# Side-chain swaps at a nanobody interface

The target is the Cytochrome C Planctomycete-type domain-containing protein from Chromatiaceae.

Target sequence: MKTTMNASVIVLPLAMCLSACGQQPNVTFKKDVQPILNTHCAECHLKGGQGFEASGFLVESYESVMKGTKFGPVVVAGDPLSSSLYRLVAGEVDQSIRMPHGKDPISETQIATIEQWIEQGAKKD

Starting nanobody, numbered sequentially along the chain: EVQLVESGGGLVQAGESLRLSCAASGSISSFFTTGWYRQPPGKQREGVAAIYRNRGALYAESVKGRFAISKANAKNTVYLQMNSLRPEDTAVYYCKVRLNNVYYWGQGTQVTVSS

Co-folded model of the target and the binder:
């Protein structure tokens, strides 16, 4: 039997899970994802940046991120495995194209935030 | 601390099937993501299939229709059924889970598909 998330499950200890036990926090672009992109991606992915010139991908707003590159979207809402944004930051691509290019990977916590954002539907707010 | 142990790999001929298992030391119903990833020879790891708590099972395009991910909560085990195997499916297969914002990985099991 496949089990979905127990939104009402009380985690250990039981008293801690009143309304959102076992439920992931909502992750939004504005609150959670944009700061990651501003910190790690903006150098190359704002207008005038080498990454923008190469792909057309701008990280300056929710709308620009969801528009994606000249080759198509980088986010498929609800599907992190199909979302190149996730694969590129997670290093699940050829090392020569991993993002941020030429820099250390972003933290696993930041990767997980992006994955969760996409899974939850890639919401703006 | 979550520990994951993969099994079920091996050498098979193209067109055959294998079933991989991933035994978890924790309750798999508590994981936010449970999935299978693979690393082909000389390449980096790539996602194959994952069960997301709120989305169900999702698959890489290259395996849709051939592979099926499932879990048995009572056995704390995640499965990957791999049908119609091809030589390009040759890889080390890893189980990965996410609990909160932490990823845990198994050590991998080798799958080799000969033509």
């Amino acid at each position: 039997m496949k089990t979905t998330m127990n939104a009402s499950v009380i985690v250990l200890p039981l008293a801690m899970c009143l309304s959102a036990c076992g439920q992931q926090p909502n992750v939004t672009f504005k609150k959670d994802v944009q700061p990651i992109l501003n910190t790690h991606c903006a150098e190359c992915h704002l207008k005038g940046g080498q990454g923008f010139e190469a792909s057309g991908f701008l990280v300056e707003s929710y709308e620009s991120v969801m528009k994606g590159t000249k080759f198509g979207p980088v986010v498929v809402a609800g599907d992190p495995l199909s979302s190149s944004l996730y694969r590129l930051v997670a290093g699940e691509v050829d090392q020569s194209i991993r993002m941020p290019h030429g820099k250390d990977p972003i933290s696993e916590t930041q990767i997980a935030t992006i994955e969760q954002w996409i899974e939850q539907g890639a919401k703006k707010d | 601390e979550v520990q994951l142990v993969e099994s079920g790999g091996g050498l098979v001929q193209a067109g055959e099937s294998l079933r991989l298992s991933c035994a978890a030391s924790g309750s798999i119903s508590s994981f936010f993501t449970t999935g299978w990833y693979r690393q082909p020879p000389g390449k980096q790891r790539e996602g194959v299939a994952a069960i997301y708590r709120n989305r169900g099972a999702l698959y890489a395009e290259s395996v849709k229709g051939r592979f099926a991910i499932s879990k048995a909560n009572a056995k704390n085990t995640v499965y990957l059924q791999m049908n119609s195997l091809r030589p390009e499916d040759t890889a080390v297969y890893y189980c990965k889970v996410r609990l909160n914002n932490v990823y845990y990985w198994g050590q991998g099991t080798q799958v080799t598909v000969s033509s």

None of these binders has been made or tested; all structures and binding effects are computed predictions.

## Where CDR2 and CDR3 meet the target

Mutant 1. If we introduce R55Y and N101H into the starting nanobody, our incumbent, should we expect improvement?

Result: No, expect a large decline. In the incumbent, Arg55 rests against target Gly78, and Asn101 against target Thr109 and Ala112. Both swaps bring in rings, but the mutant cannot be placed reliably on the target, so contacts cannot explain the loss.

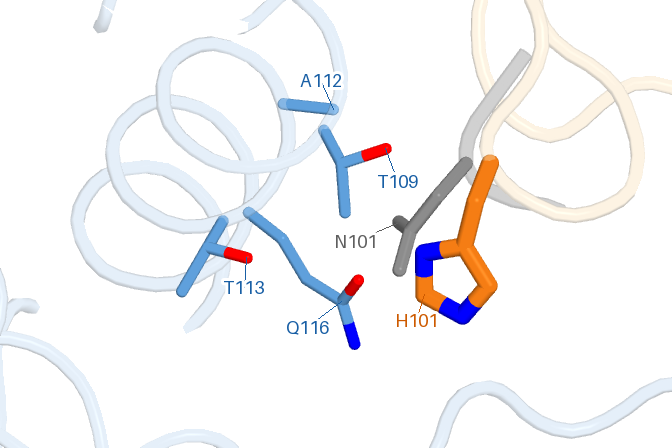
N101H overlaid on the incumbent's pose, with the old side chain gray, the new one orange, and target Thr109, Ala112, Thr113 and Gln116 blue. In every panel, a dashed line is a polar contact in that particular model; the text follows the consensus of the predictions, so the two can differ.

Mutant 2. Is the N54Y, Y103D variant predicted to bind more or less avidly than the incumbent?

Result: Far less avidly, with no dependable binding geometry predicted. Binder Asn54 makes a backbone hydrogen bond with target Glu119, while Tyr103 covers target Glu108, Ile111 and Ala112 and hydrogen-bonds to Glu115. An aspartate between those glutamates may be repelled, though the swaps are not separated.

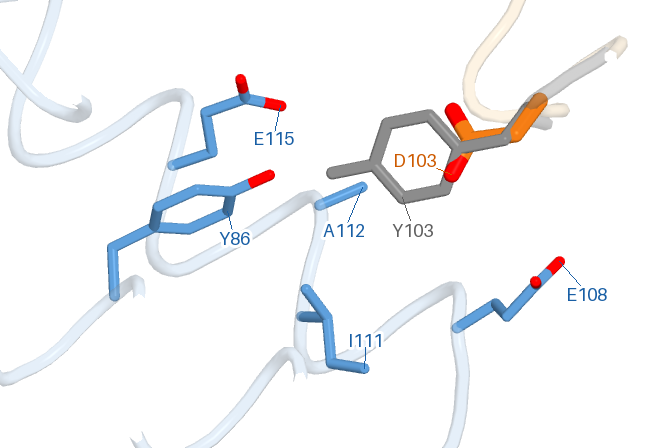
Y103D overlaid on the incumbent's pose, near target Glu108, Ile111, Ala112 and Glu115.

Mutant 3. Do T33I and R55P improve complementarity with the target?

Result: No, predicted binding worsens greatly. Binder Thr33 only grazes target Glu115, and Arg55 lies against target Gly78. Proline might distort CDR2, but without a trustworthy model of the complex this is a guess.

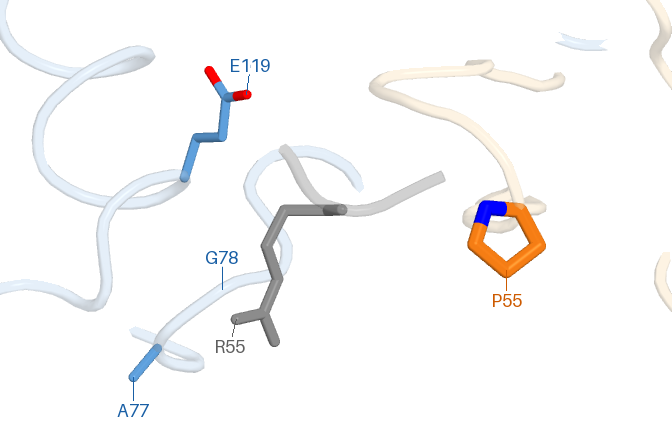
R55P overlaid on the incumbent's pose, near target Ala77, Gly78 and Glu119.

Mutant 4. Should we expect L58R and R98N to improve the binder?

Result: Yes, improvement is expected, and this mutant becomes the incumbent. Binder Arg58 keeps leucine's contact with target Asp79 and brings a complementary charge. Asn98 gives up arginine's salt bridges to target Glu115 and Glu119, only brushing Ala112 and Glu115. Elsewhere, binder Trp105 gains a hydrogen bond to target Glu108, while Tyr52 loses its bond to target Glu115. Neither swap can take sole credit, but the old salt bridges appear dispensable.

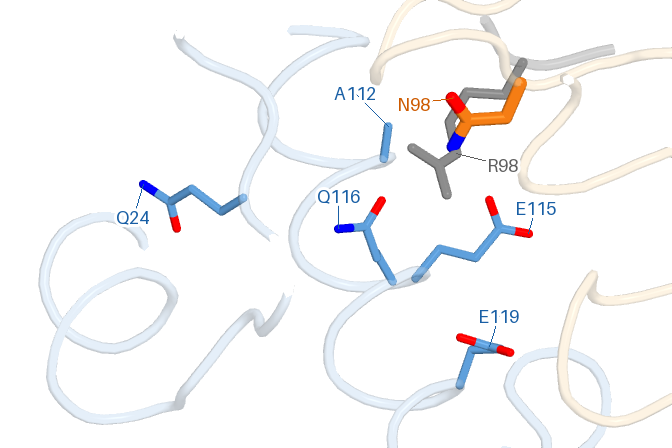
R98N beside target Ala112, Glu115, Gln116 and Glu119.

Mutant 5. Would N54L with Y103S make the incumbent bind more or less avidly?

Result: Much less avidly, by prediction. Binder Leu54 contacts target Glu119 and Gln120, where asparagine hardly reaches Glu119. Ser103, however, retains only a faint touch on target Ala112, losing tyrosine's packing and hydrogen bonds. That loss is the likelier cause, although it is not isolated.

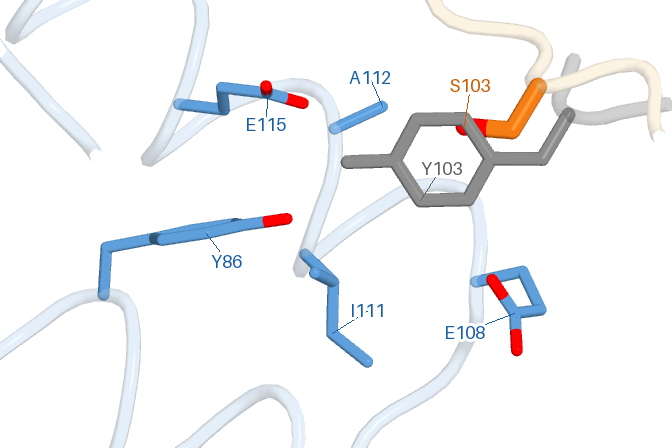
Y103S beside target Glu108, Ile111, Ala112 and Glu115.

## The patch around target Pro80 and Glu119

Mutant 6. Does Y52M improve the fit at the interface?

Result: No, predicted binding worsens. Binder Tyr52 spans target Pro80, Glu115 and Glu119, whereas methionine keeps only Glu119. New bonds from binder Lys96 and Asn98 to target Glu115 do not compensate, suggesting that a broad ring suits this patch better than a flexible chain.

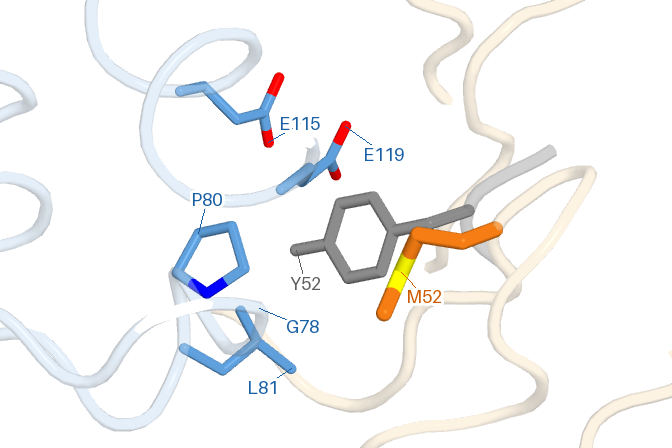
Y52M beside target Pro80, Leu81, Glu115 and Glu119.

Mutant 7. If we introduce Y52R, should we expect a better binder?

Result: No, expect a steep decline. Arginine looks like a partner for target Glu115 and Glu119, yet the mutant finds no convincing placement. Opposite charge apparently cannot replace tyrosine's packing against those residues and Pro80.

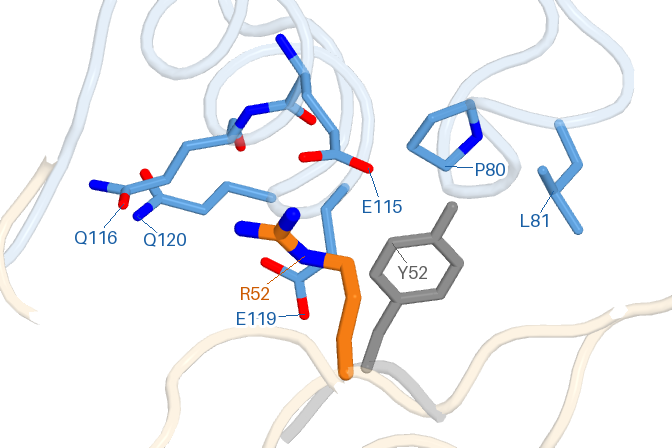
Y52R overlaid on the incumbent's pose, near target Pro80, Glu115 and Glu119.

Mutant 8. Is the T33D, Y52D variant expected to bind more or less avidly?

Result: It is expected to bind far less avidly, and its position on the target is uncertain. Binder Thr33 and Tyr52 both sit near target Glu115, so the pair plausibly adds charge repulsion to the loss of the ring.

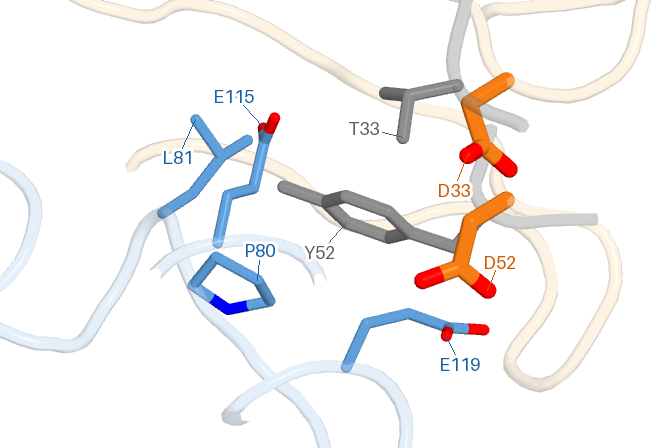
Y52D and T33D overlaid on the incumbent's pose, near target Pro80, Glu115 and Glu119.

## CDR3, CDR1 and the surface around target Gln116

Mutant 9. Does N101R make the interface more complementary?

Result: Yes, predicted binding improves, and the swap is carried forward. Binder Asn101 touches only target Ala112. Arginine extends to target Val27 and Thr113, forms a salt bridge with Asp32 and makes a backbone hydrogen bond with Gln116. Among other shifts, binder Lys96 gains a salt bridge to target Glu115. The longer side chain probably helps by spanning a target helix and the neighbouring loop.

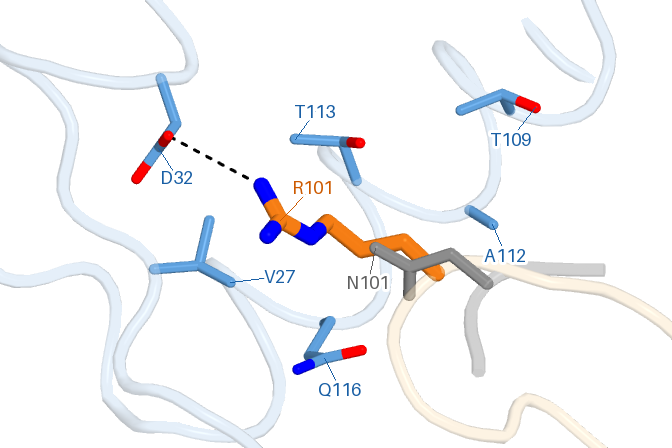
N101R beside target Val27, Asp32, Thr113 and Gln116.

Mutant 10. Should we expect a gain from N100W?

Result: No, expect a decline. Tryptophan preserves the contact with target Pro25 and adds Gln116, but binder Lys96 loses its salt bridge to target Glu115, and Arg101 leaves target Val27. The added bulk seems to disturb more useful contacts than it creates.

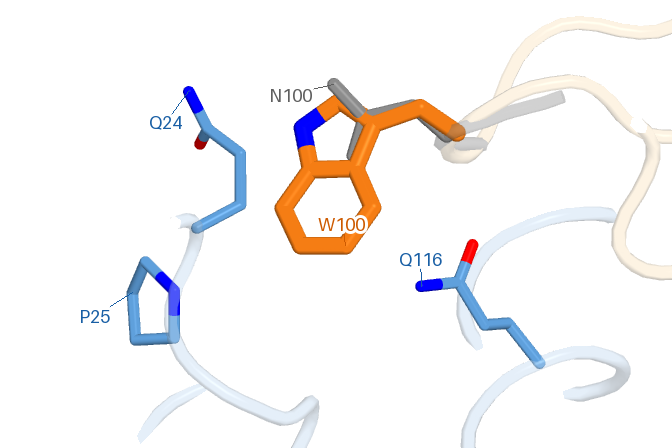
N100W beside target Gln24, Pro25 and Gln116.

Mutant 11. Does the N98W variant bind more or less avidly than the incumbent?

Result: Far less avidly, as modelled. In this incumbent, Asn98 hydrogen-bonds to target Glu115 and the backbone of Ala112. Tryptophan trades those bonds for packing against target Ala112 and Gln116, and binder Arg101 again loses target Val27. A bulky ring appears poorly suited to this polar site.

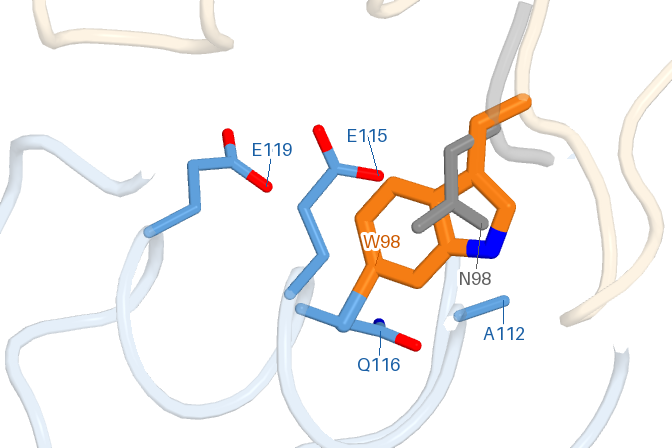
N98W beside target Ala112, Glu115 and Gln116.

Mutant 12. Do F32R and Y52I improve complementarity?

Result: No, computed binding worsens sharply, and no reliable complex emerges. Binder Phe32 has no lasting contact to lose, whereas Tyr52 lies against target Pro80 and Glu119 and hydrogen-bonds to the Leu81 backbone. The single swaps at position 52 make Y52I the stronger suspect, without clearing F32R.

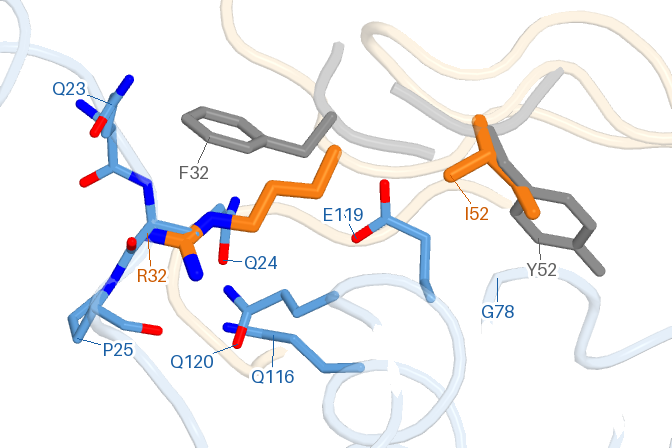
Y52I and F32R overlaid on the incumbent's pose, near target Gln24, Gly78, Gln116 and Glu119.

Mutant 13. If we introduce R101Q, should we expect improvement?

Result: No, expect no meaningful change, so Arg101 stays. Glutamine loses the salt bridge to target Asp32 but retains Val27, Thr113 and the backbone hydrogen bond with Gln116, adding a hydrogen bond to Thr113. Reach and polar bonding may therefore matter more here than charge.

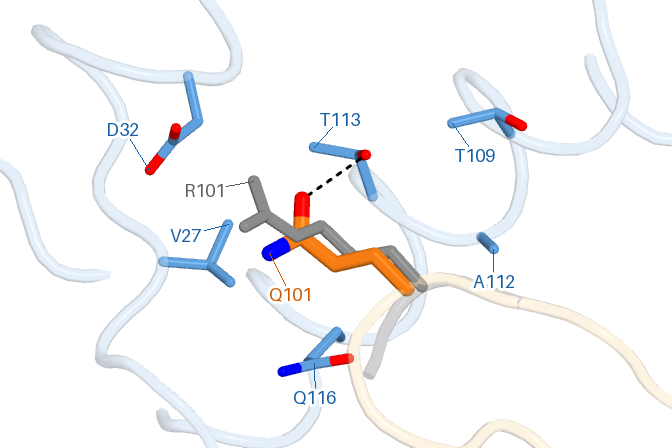
R101Q beside target Val27, Asp32, Thr113 and Gln116.

Mutant 14. Is the Y103N variant predicted to bind more or less avidly?

Result: Less avidly, according to the prediction. Asparagine hydrogen-bonds to target Glu108 and touches Ala112, but loses tyrosine's contacts with Ile111 and Glu115. This lone swap suggests that binder position 103 needs to span that whole stretch of helix.

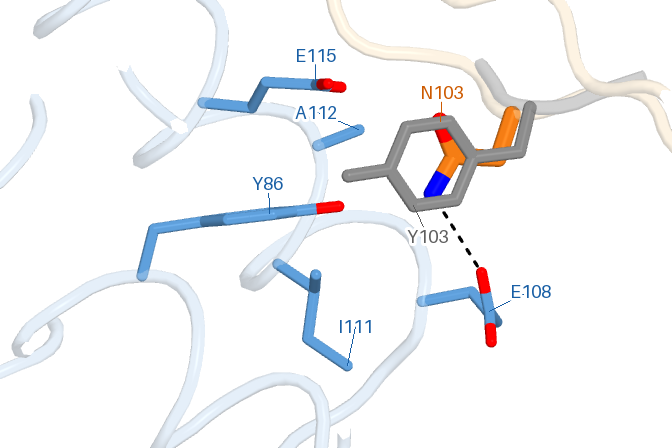
Y103N beside target Glu108, Ile111, Ala112 and Glu115.

Mutant 15. Does F32Y improve the fit to the target?

Result: No, predicted binding is about the same, and the incumbent stands. Binder Phe32 makes no persistent contact, and tyrosine merely skims target Gln24, so the added hydroxyl seems to have little to do.

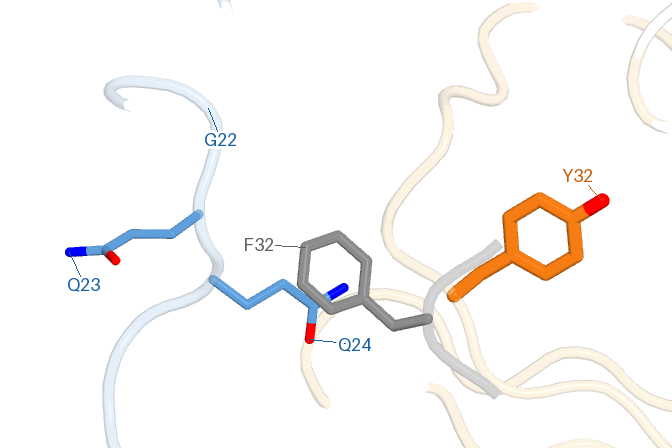
F32Y beside target Gly22, Gln23 and Gln24.

Mutant 16. Should we expect T33R with R101N to improve the binder?

Result: No, expect a large decline. Returning binder position 101 to asparagine presumably forfeits the reach to target Val27 and Asp32, while Arg33 may crowd a spot where threonine just meets target Glu119. The mutant's placement is too uncertain to confirm either idea.

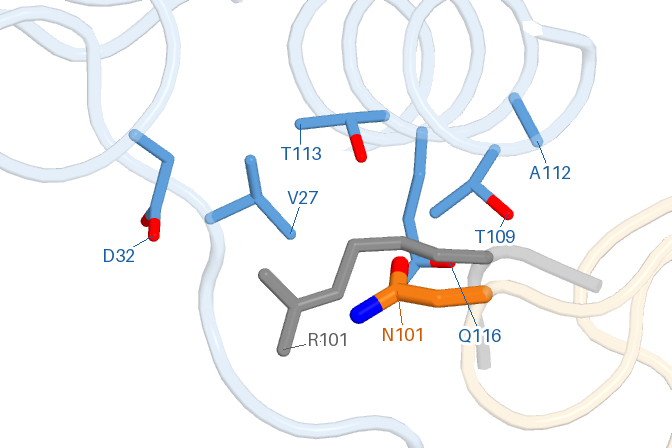
R101N overlaid on the incumbent's pose, near target Val27, Asp32, Thr113 and Gln116.

## The target's Gly78 loop and acidic helix

Mutant 17. Would the R55K variant bind more or less avidly than the incumbent?

Result: More avidly, by prediction, and it becomes the incumbent. Lysine keeps both the positive charge and the contact with target Gly78. The contacts do not explain the gain.

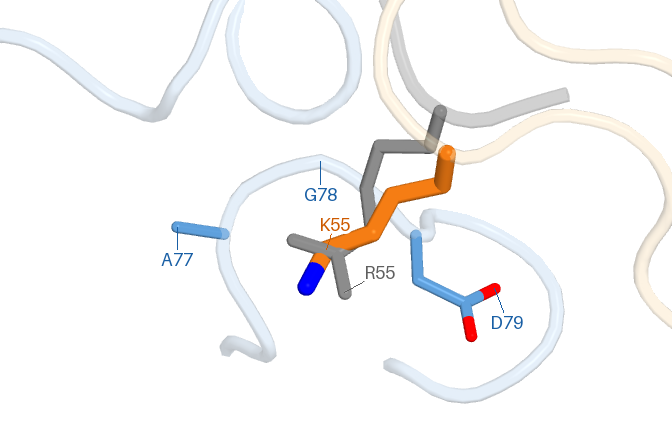
R55K beside target Ala77, Gly78 and Asp79.

Mutant 18. Does V102Q improve complementarity at the interface?

Result: No, modelled binding is essentially unchanged, so Val102 stays. Valine grazes target Ala112, and glutamine only brushes Thr109 and Ala112, as expected of a peripheral position. Binder Thr33 loses its packing against target Glu119 at no evident cost.

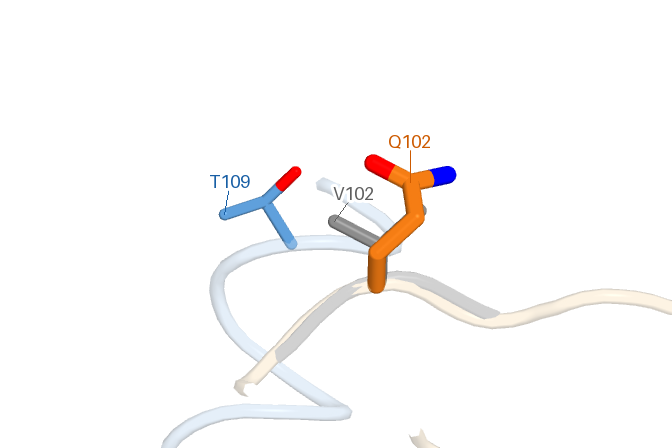
V102Q beside target Thr109.

Mutant 19. If we introduce T33I and Y103H, should we expect improvement?

Result: Yes, improvement is expected, and both swaps are kept. Binder Ile33 gives up threonine's hydrogen bond to target Glu119 but packs against both Gln116 and Glu119, and binder Phe31 now also reaches that glutamate. His103 preserves tyrosine's packing against target Glu108, Ile111 and Ala112 and its hydrogen bond to Glu115, adding another to Glu108. Either swap could drive the gain. The acceptance of Ile33 here points toward proline as the trouble in mutant 3, although the backgrounds differ.

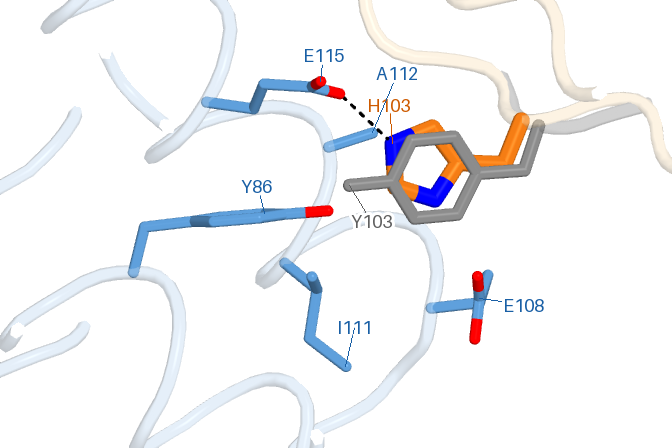
Y103H beside target Glu108, Ile111, Ala112 and Glu115.

## The whole interface

The best design carries T33I, R55K, L58R, R98N, N101R and Y103H. It is predicted to bind far better than the starting nanobody, with a confidently modelled interface.

Its sequence: EVQLVESGGGLVQAGESLRLSCAASGSISSFFITGWYRQPPGKQREGVAAIYRNKGARYAESVKGRFAISKANAKNTVYLQMNSLRPEDTAVYYCKVNLNRVHYWGQGTQVTVSS

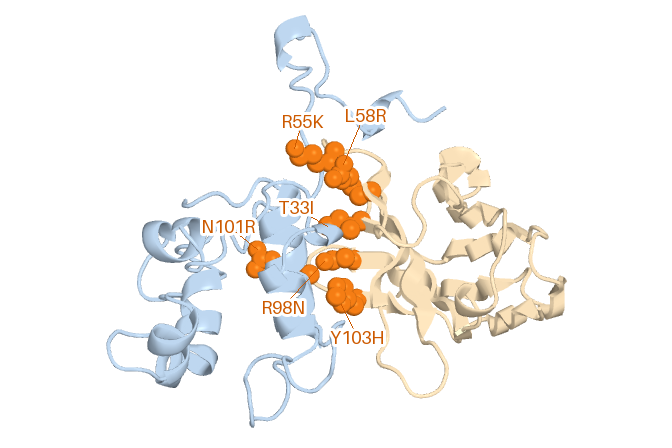
The final complex, with the target pale blue, the binder pale orange, and side chains that differ from the start as orange spheres.

The predictions favor a binder that covers the target's acidic helix from Glu108 to Glu119 with both packing and hydrogen bonds. In CDR3, that means a hydrogen-bonding ring, histidine or tyrosine, at position 103, a compact asparagine at 98, and a long polar side chain, arginine or glutamine, at 101 to reach target Val27 and Thr113. Binder Lys96 and Trp105 also bond to this helix, though neither is varied.

In CDR2, the predictions favor tyrosine at 52, against target Pro80, Leu81 and Glu119, over every replacement tried, and lysine over arginine at 55. Binder Arg58, which ends up salt-bridged to target Asp79, and binder Ile33 each belong to a favorable pair of swaps, so their separate worth is unknown. Positions 32 and 102 tolerate tyrosine and glutamine, respectively, without benefit.

The predictions argue against losing the binder's ring at 52, short side chains at 103, and tryptophan at 98 or 100. Paired swaps also caution, less firmly, against proline at 55 and aspartates facing the target's glutamates. Even on this acidic surface, positive charge appears useful only where the side chain also fits.